# Side-chain changes in a minibinder against bacterial DNA-binding protein HU

Target, bacterial DNA-binding protein HU: MKKLDFIKALANQLSMGQDVTGKFLDGAISLISSELKKGEEINITWFGVFKVSNRAARNGINPKTKEAIKIPASKSPAFKAWKTFKEAIK

Starting binder: SSRLLRKFKKFVNKTVKESKVKYKKKLKRLKKKLKYYKKKNTKKAKKIVKKLKKKIKFTKRTLKNLDKVKENSPFLFQVILLFIRKQA

All structures and effects on binding described here are computational predictions, plausible estimates rather than measurements.

## Trial 1: Asn65→Tyr + Val79→Trp

This pair of changes in the binder's second helix is computed to be strongly unfavorable. In the parent, Asn65 hydrogen-bonds to the backbone of target Leu14 and Ser15, and Val79 rests against target Phe6. The bulky rings may not fit there, but the variant cannot be reliably placed on the target, so the cause is uncertain. The starting design remains the parent.

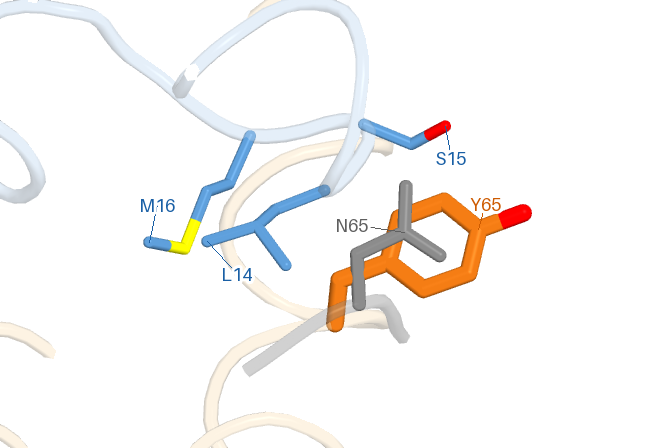
Asn65→Tyr near target Leu14, Ser15 and Met16, with the old side chain gray, the new one orange and target residues blue. Here and below, any dashes link polar atoms that lie close in one sampled model; the text counts only contacts that most of the models share.

## Trial 2: Leu4→Phe + Phe8→Met + Leu82→Phe

Predicted binding is essentially unchanged. In the binder's first helix, Phe4 keeps target Leu31 and Ile42 and adds Ile32, while Met8 preserves the contacts with target Ala28 and Leu31. In the second helix, position 82 loses target Phe47 and Phe85. Gains and losses may cancel, and the parent is retained.

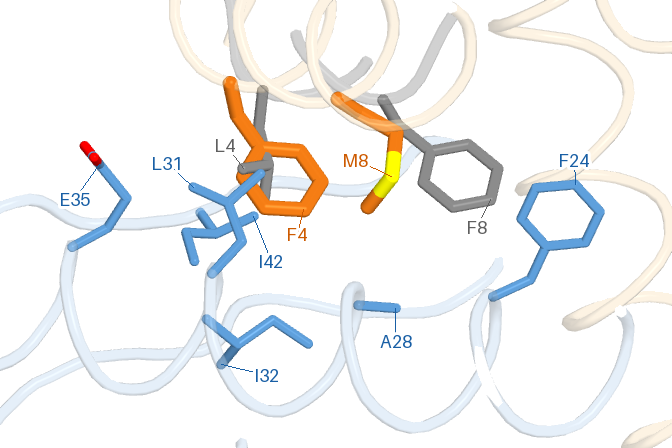
Leu4→Phe + Phe8→Met with target Ala28, Leu31, Ile32 and Ile42.

## Trial 3: Phe11→Ile + Leu66→Ile

These changes leave predicted binding about the same. Binder Ile11 gives up the ring's contacts with target Lys23 and Phe24, keeps Gly27 and gains Leu31. Binder Ile66 meets target Met16 and Val20 as leucine did. Both sites stay hydrophobic, which may explain the tolerance. Neither change is adopted here.

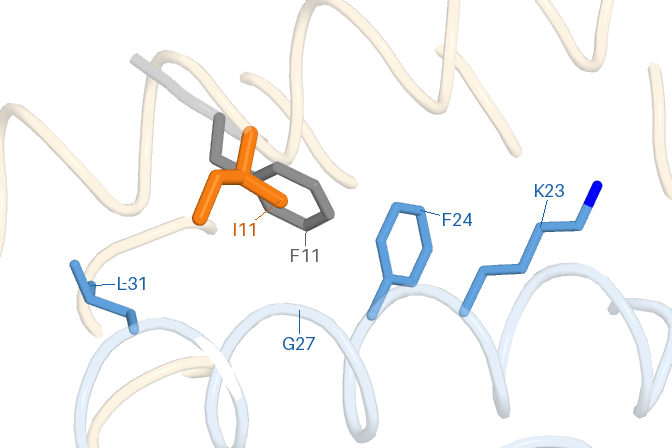
Phe11→Ile with target Lys23, Phe24, Gly27 and Leu31.

## Trial 4: Leu76→Asn + Phe77→His

Predicted binding is reduced. The parent's Leu76 covers target Leu10 and Phe24, and its Phe77 covers target Ala28. Polar side chains probably suit this nonpolar surface poorly, although the variant's placement is too uncertain to show new contacts. The parent stands.

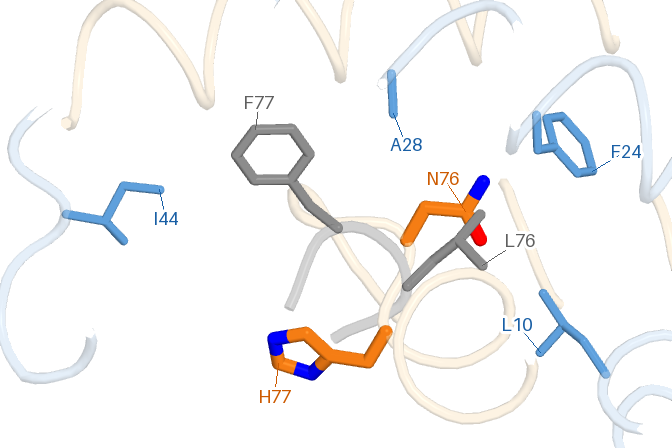
Leu76→Asn + Phe77→His, overlaid on the parent's pose, near target Leu10, Phe24 and Ala28.

## Trial 5: Val12→Ile + Phe83→Leu

The combination is computed to be unfavorable and is dropped. Binder position 12 still touches target Phe24. Binder Phe83, however, spans target Lys2, Lys3, Phe6 and Leu25, whereas leucine reaches only Phe6. This reduced coverage is the likelier cause.

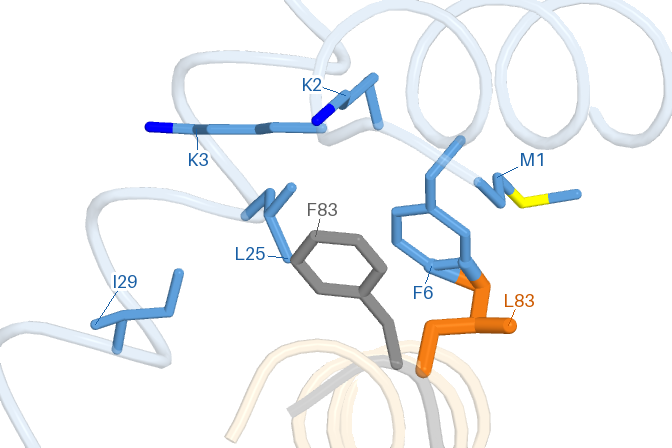
Phe83→Leu with target Lys2, Lys3, Phe6 and Leu25.

## Trial 6: Phe11→Ile + Phe83→Trp

Predicted binding is improved, and this variant becomes the parent. Binder Trp83 keeps the phenylalanine's contacts and adds a hydrogen bond to the backbone of target Met1, something an indole NH can supply and a phenyl ring cannot. Binder Ile11 shifts toward target Leu31, as in trial 3. Since that trial brought no gain, tryptophan is the more probable contributor.

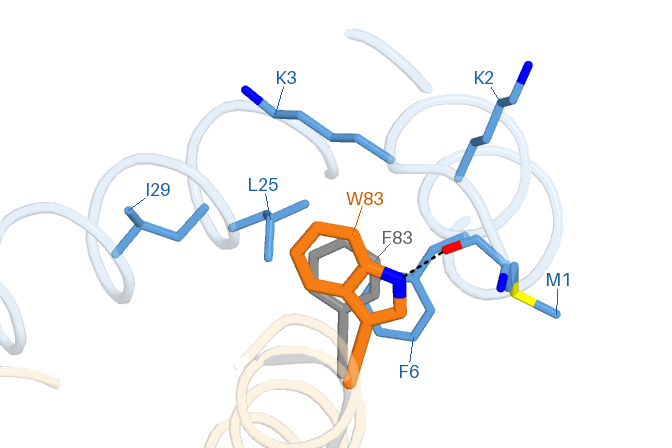
Phe83→Trp with target Met1, Lys2, Lys3, Phe6 and Leu25.

## Trial 7: Val79→Ile + Arg85→Phe

The pair has no clear effect on predicted binding. Binder Ile79 keeps target Phe6. At binder position 85, the new ring exchanges target Phe47 for Phe50 while retaining target Phe79 and Phe85. Arginine's long side chain already lies against this aromatic cluster, so a ring may add little. The parent is kept.

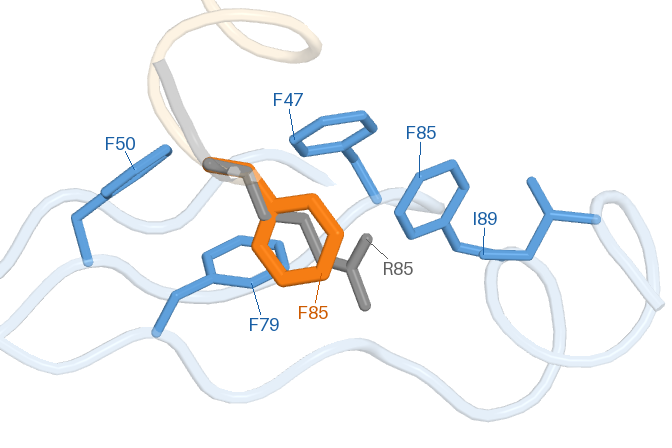
Arg85→Phe among target Phe47, Phe50, Phe79 and Phe85.

## Trial 8: Ile80→Asn + Leu82→Val

Predicted binding stays level. Binder Asn80 loses isoleucine's nonpolar contacts with target Phe6, Phe24 and Ala28, but keeps Leu25 and hydrogen-bonds to the Phe24 backbone, which may compensate. Binder Val82 retains target Phe47 and loses target Phe85. Neither change is carried forward.

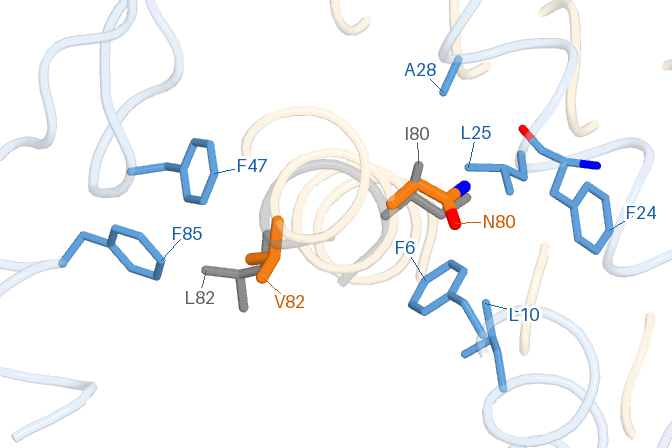
Ile80→Asn + Leu82→Val with target Phe6, Phe24, Leu25, Ala28 and Phe47.

## Trial 9: Leu4→Tyr + Ile11→Asn + Asn65→Tyr

Predicted binding is greatly reduced, and no dependable binding geometry emerges. The changes put polar groups at binder positions 4 and 11, both beside target Leu31, and remove the amide that bonds to the target backbone at Leu14 and Ser15. Tyr65 also features in trial 1, making it suspect, but neither trial isolates it. The parent stays.

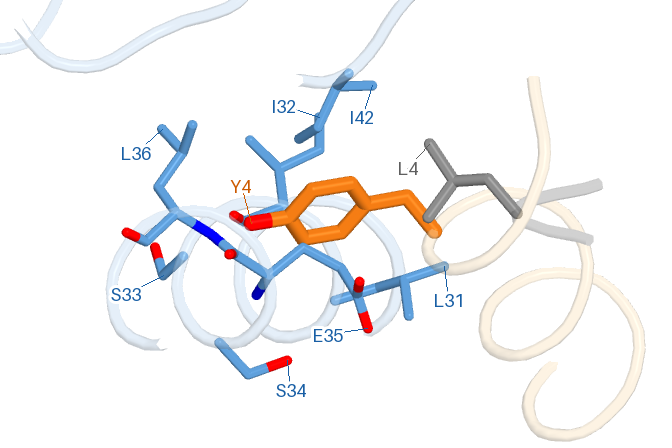
Leu4→Tyr, overlaid on the parent's pose, near target Leu31, Ile32, Glu35 and Ile42.

## Trial 10: Thr15→Ile + Phe58→Leu

Together these changes are computed to be favorable, giving a new parent. Binder Ile15 meets target Lys23 and Phe24, as threonine did. Binder Leu58 keeps target Gly17 but loses Met16. The contacts alone do not explain the gain, although replacing a hydroxyl with hydrocarbon may suit the Phe24 ring and the aliphatic part of Lys23.

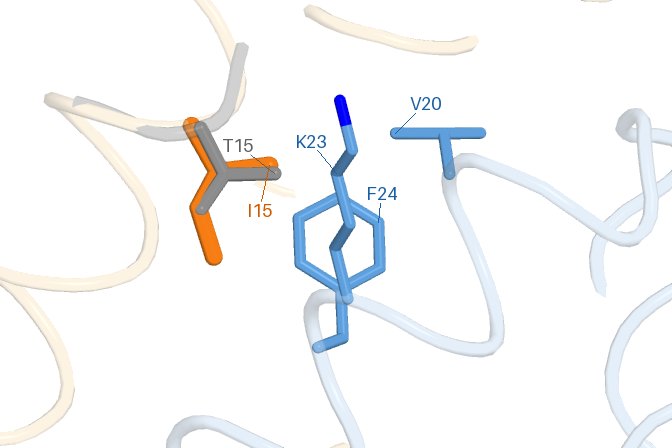
Thr15→Ile with target Val20, Lys23 and Phe24.

## Trial 11: Ile11→Lys + Ile15→Thr + Leu76→Met

Predicted binding is reduced, so the parent is retained. Binder Lys11 and Thr15 keep their predecessors' partners but bring a charge near target Gly27 and Leu31 and a hydroxyl near target Phe24. Binder Met76 holds target Phe24 but loses Leu10. Any of these could contribute.

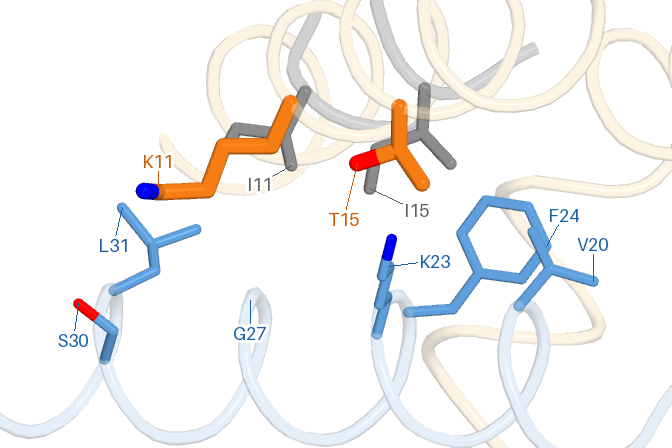
Ile11→Lys + Ile15→Thr with target Lys23, Phe24, Gly27 and Leu31.

## Trial 12: Leu82→Gly + Arg85→Ala

Truncating both side chains leaves predicted binding roughly unchanged. Binder Gly82 only grazes target Phe47, where leucine met both Phe47 and Phe85. Binder Ala85 contacts target Phe47 and Phe50 in addition to the Phe79 that arginine touches in this parent. With trials 2, 7 and 8, this suggests that neither position needs a particular side chain. The parent is unaltered.

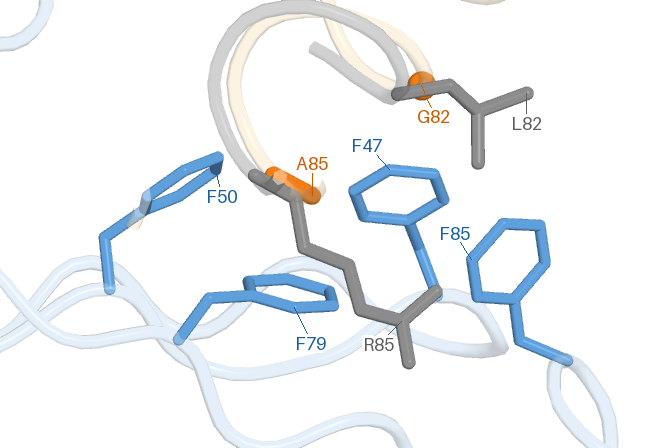
Leu82→Gly + Arg85→Ala with target Phe47, Phe50, Phe79 and Phe85.

## Trial 13: Phe8→Leu + Ile11→Val

These changes are computed to be unfavorable and are discarded. Binder position 8 moves from target Ala28 to Leu31, while binder Val11 keeps target Gly27 but loses Leu31. Shrinking both neighbors may leave the surface around the small Gly27 and Ala28 underfilled.

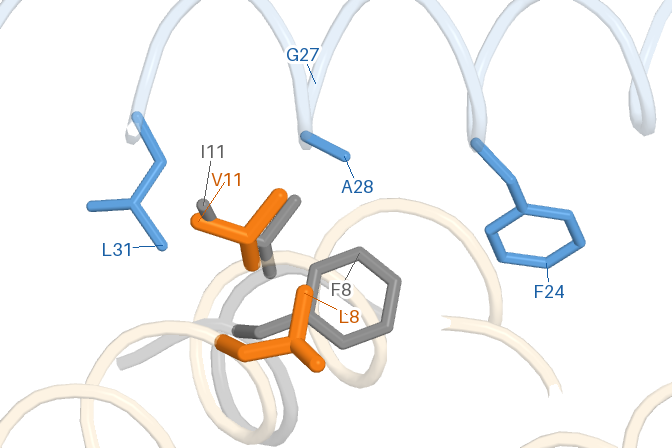
Phe8→Leu + Ile11→Val with target Gly27, Ala28 and Leu31.

## Trial 14: Leu4→Asn + Ser19→Leu

Predicted binding is sharply reduced, and the variant's position on the target is unresolved. The parent's Leu4 sits against target Leu31 and Ile42, which an amide probably complements poorly. Its Ser19 only brushes target Val20, but the larger leucine could crowd that spot. The parent is kept.

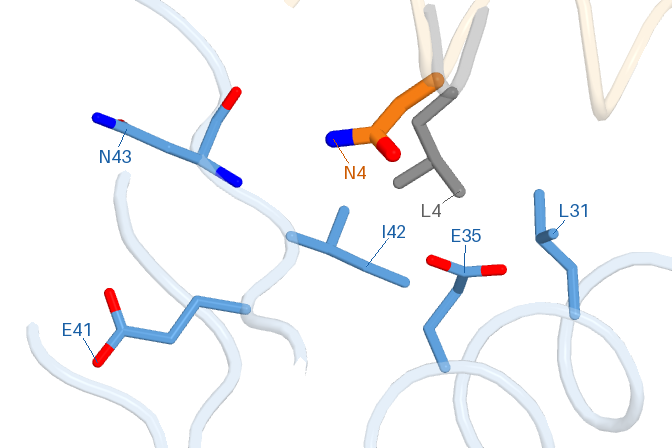
Leu4→Asn near target Leu31, Glu35 and Ile42.

## Trial 15: Val69→Leu + Trp83→Phe

The pair is computed to be unfavorable and is not adopted. Binder Leu69 keeps target Met16 and Phe24 but loses Leu14. Binder Phe83 retains only target Phe6, losing Lys3, Leu25 and the Met1 hydrogen bond, and binder Val79 and Ile80 lose Phe6. This fits a preference for tryptophan, although Leu69 may share responsibility.

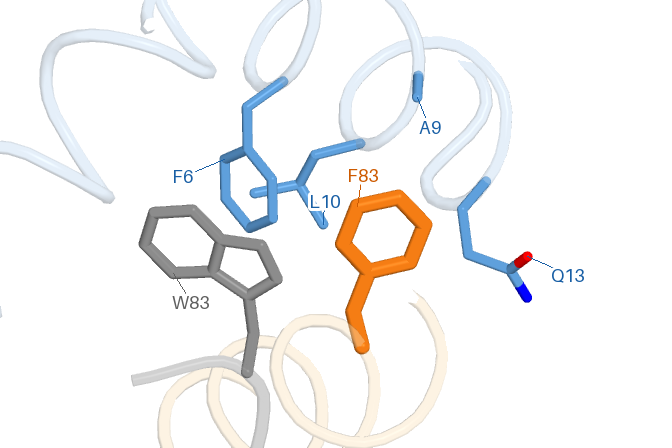
Trp83→Phe, with the parent overlaid on the variant's pose, near target Phe6, Ala9, Leu10 and Gln13.

## Trial 16: Lys26→Arg + Lys51→Ile + Leu66→Phe

Predicted binding is improved, and all three changes are kept. Binder Arg26 forms a salt bridge with target Asp19, where lysine had no stable partner. Binder Phe66 adds target Val20 to the existing Met16 contact. Binder position 51 makes no lasting target contact before or after. The charge pair and the broader nonpolar contact are both plausible contributors.

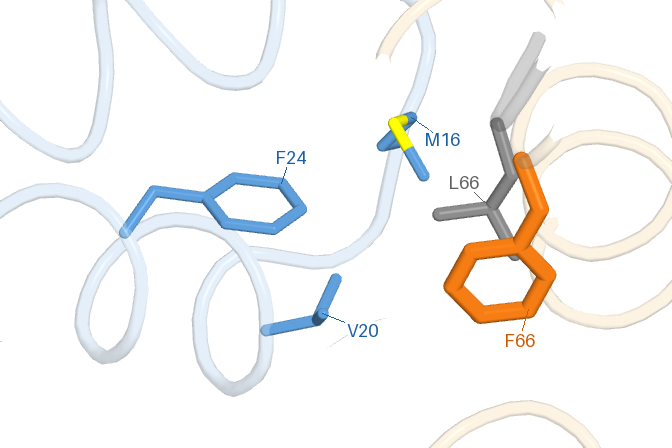
Leu66→Phe with target Met16, Val20 and Phe24.

## Final design and target preferences

The trial 16 variant is the best overall, with predicted binding greatly improved over the start: SSRLLRKFKKIVNKIVKESKVKYKKRLKRLKKKLKYYKKKNTKKAKKIVKILKKKIKLTKRTLKNFDKVKENSPFLFQVILLWIRKQA

It carries Phe11→Ile + Thr15→Ile + Lys26→Arg + Lys51→Ile + Phe58→Leu + Leu66→Phe + Phe83→Trp.

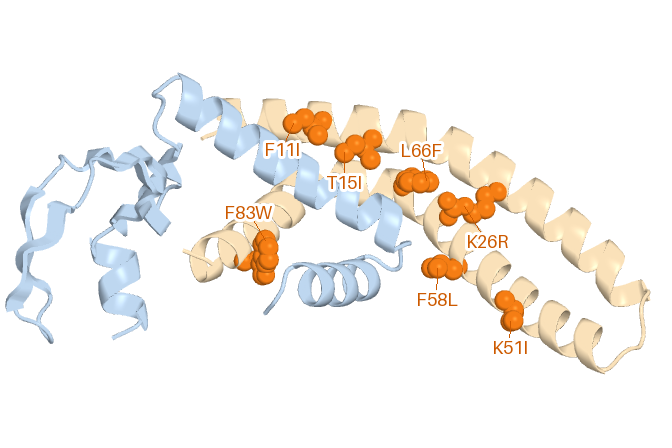
The final complex, with the target pale blue, the binder pale orange and side chains that differ from the start as orange spheres.

The predictions favor broad hydrophobic coverage of the target's helices. In the binder's first helix, this means sizable nonpolar side chains at 4, 8, 11 and 15, facing target Phe24, Ala28, Leu31 and Ile42. In the second, Phe66, Val69, Leu76 and Phe77 cover target Leu10, Leu14, Met16, Val20, Phe24 and Ala28. Tryptophan appears best at 83, where it combines contact with target Phe6 and Leu25 with a backbone hydrogen bond.

Polar groups appear useful where they have partners: binder Asn65 with the target's Ser15 backbone, binder Arg26 with target Asp19, and binder Arg3 and Lys7 with target Glu35. Binder positions 82 and 85 are permissive, and 80 accepts a hydrogen-bonded asparagine.

The predictions disfavor variants with polar side chains at binder positions 4, 11, 76 or 77, tyrosine at 65, a smaller residue at 83, or Leu8 together with Val11. Because every change was tested in combination, these single-position preferences remain inferences.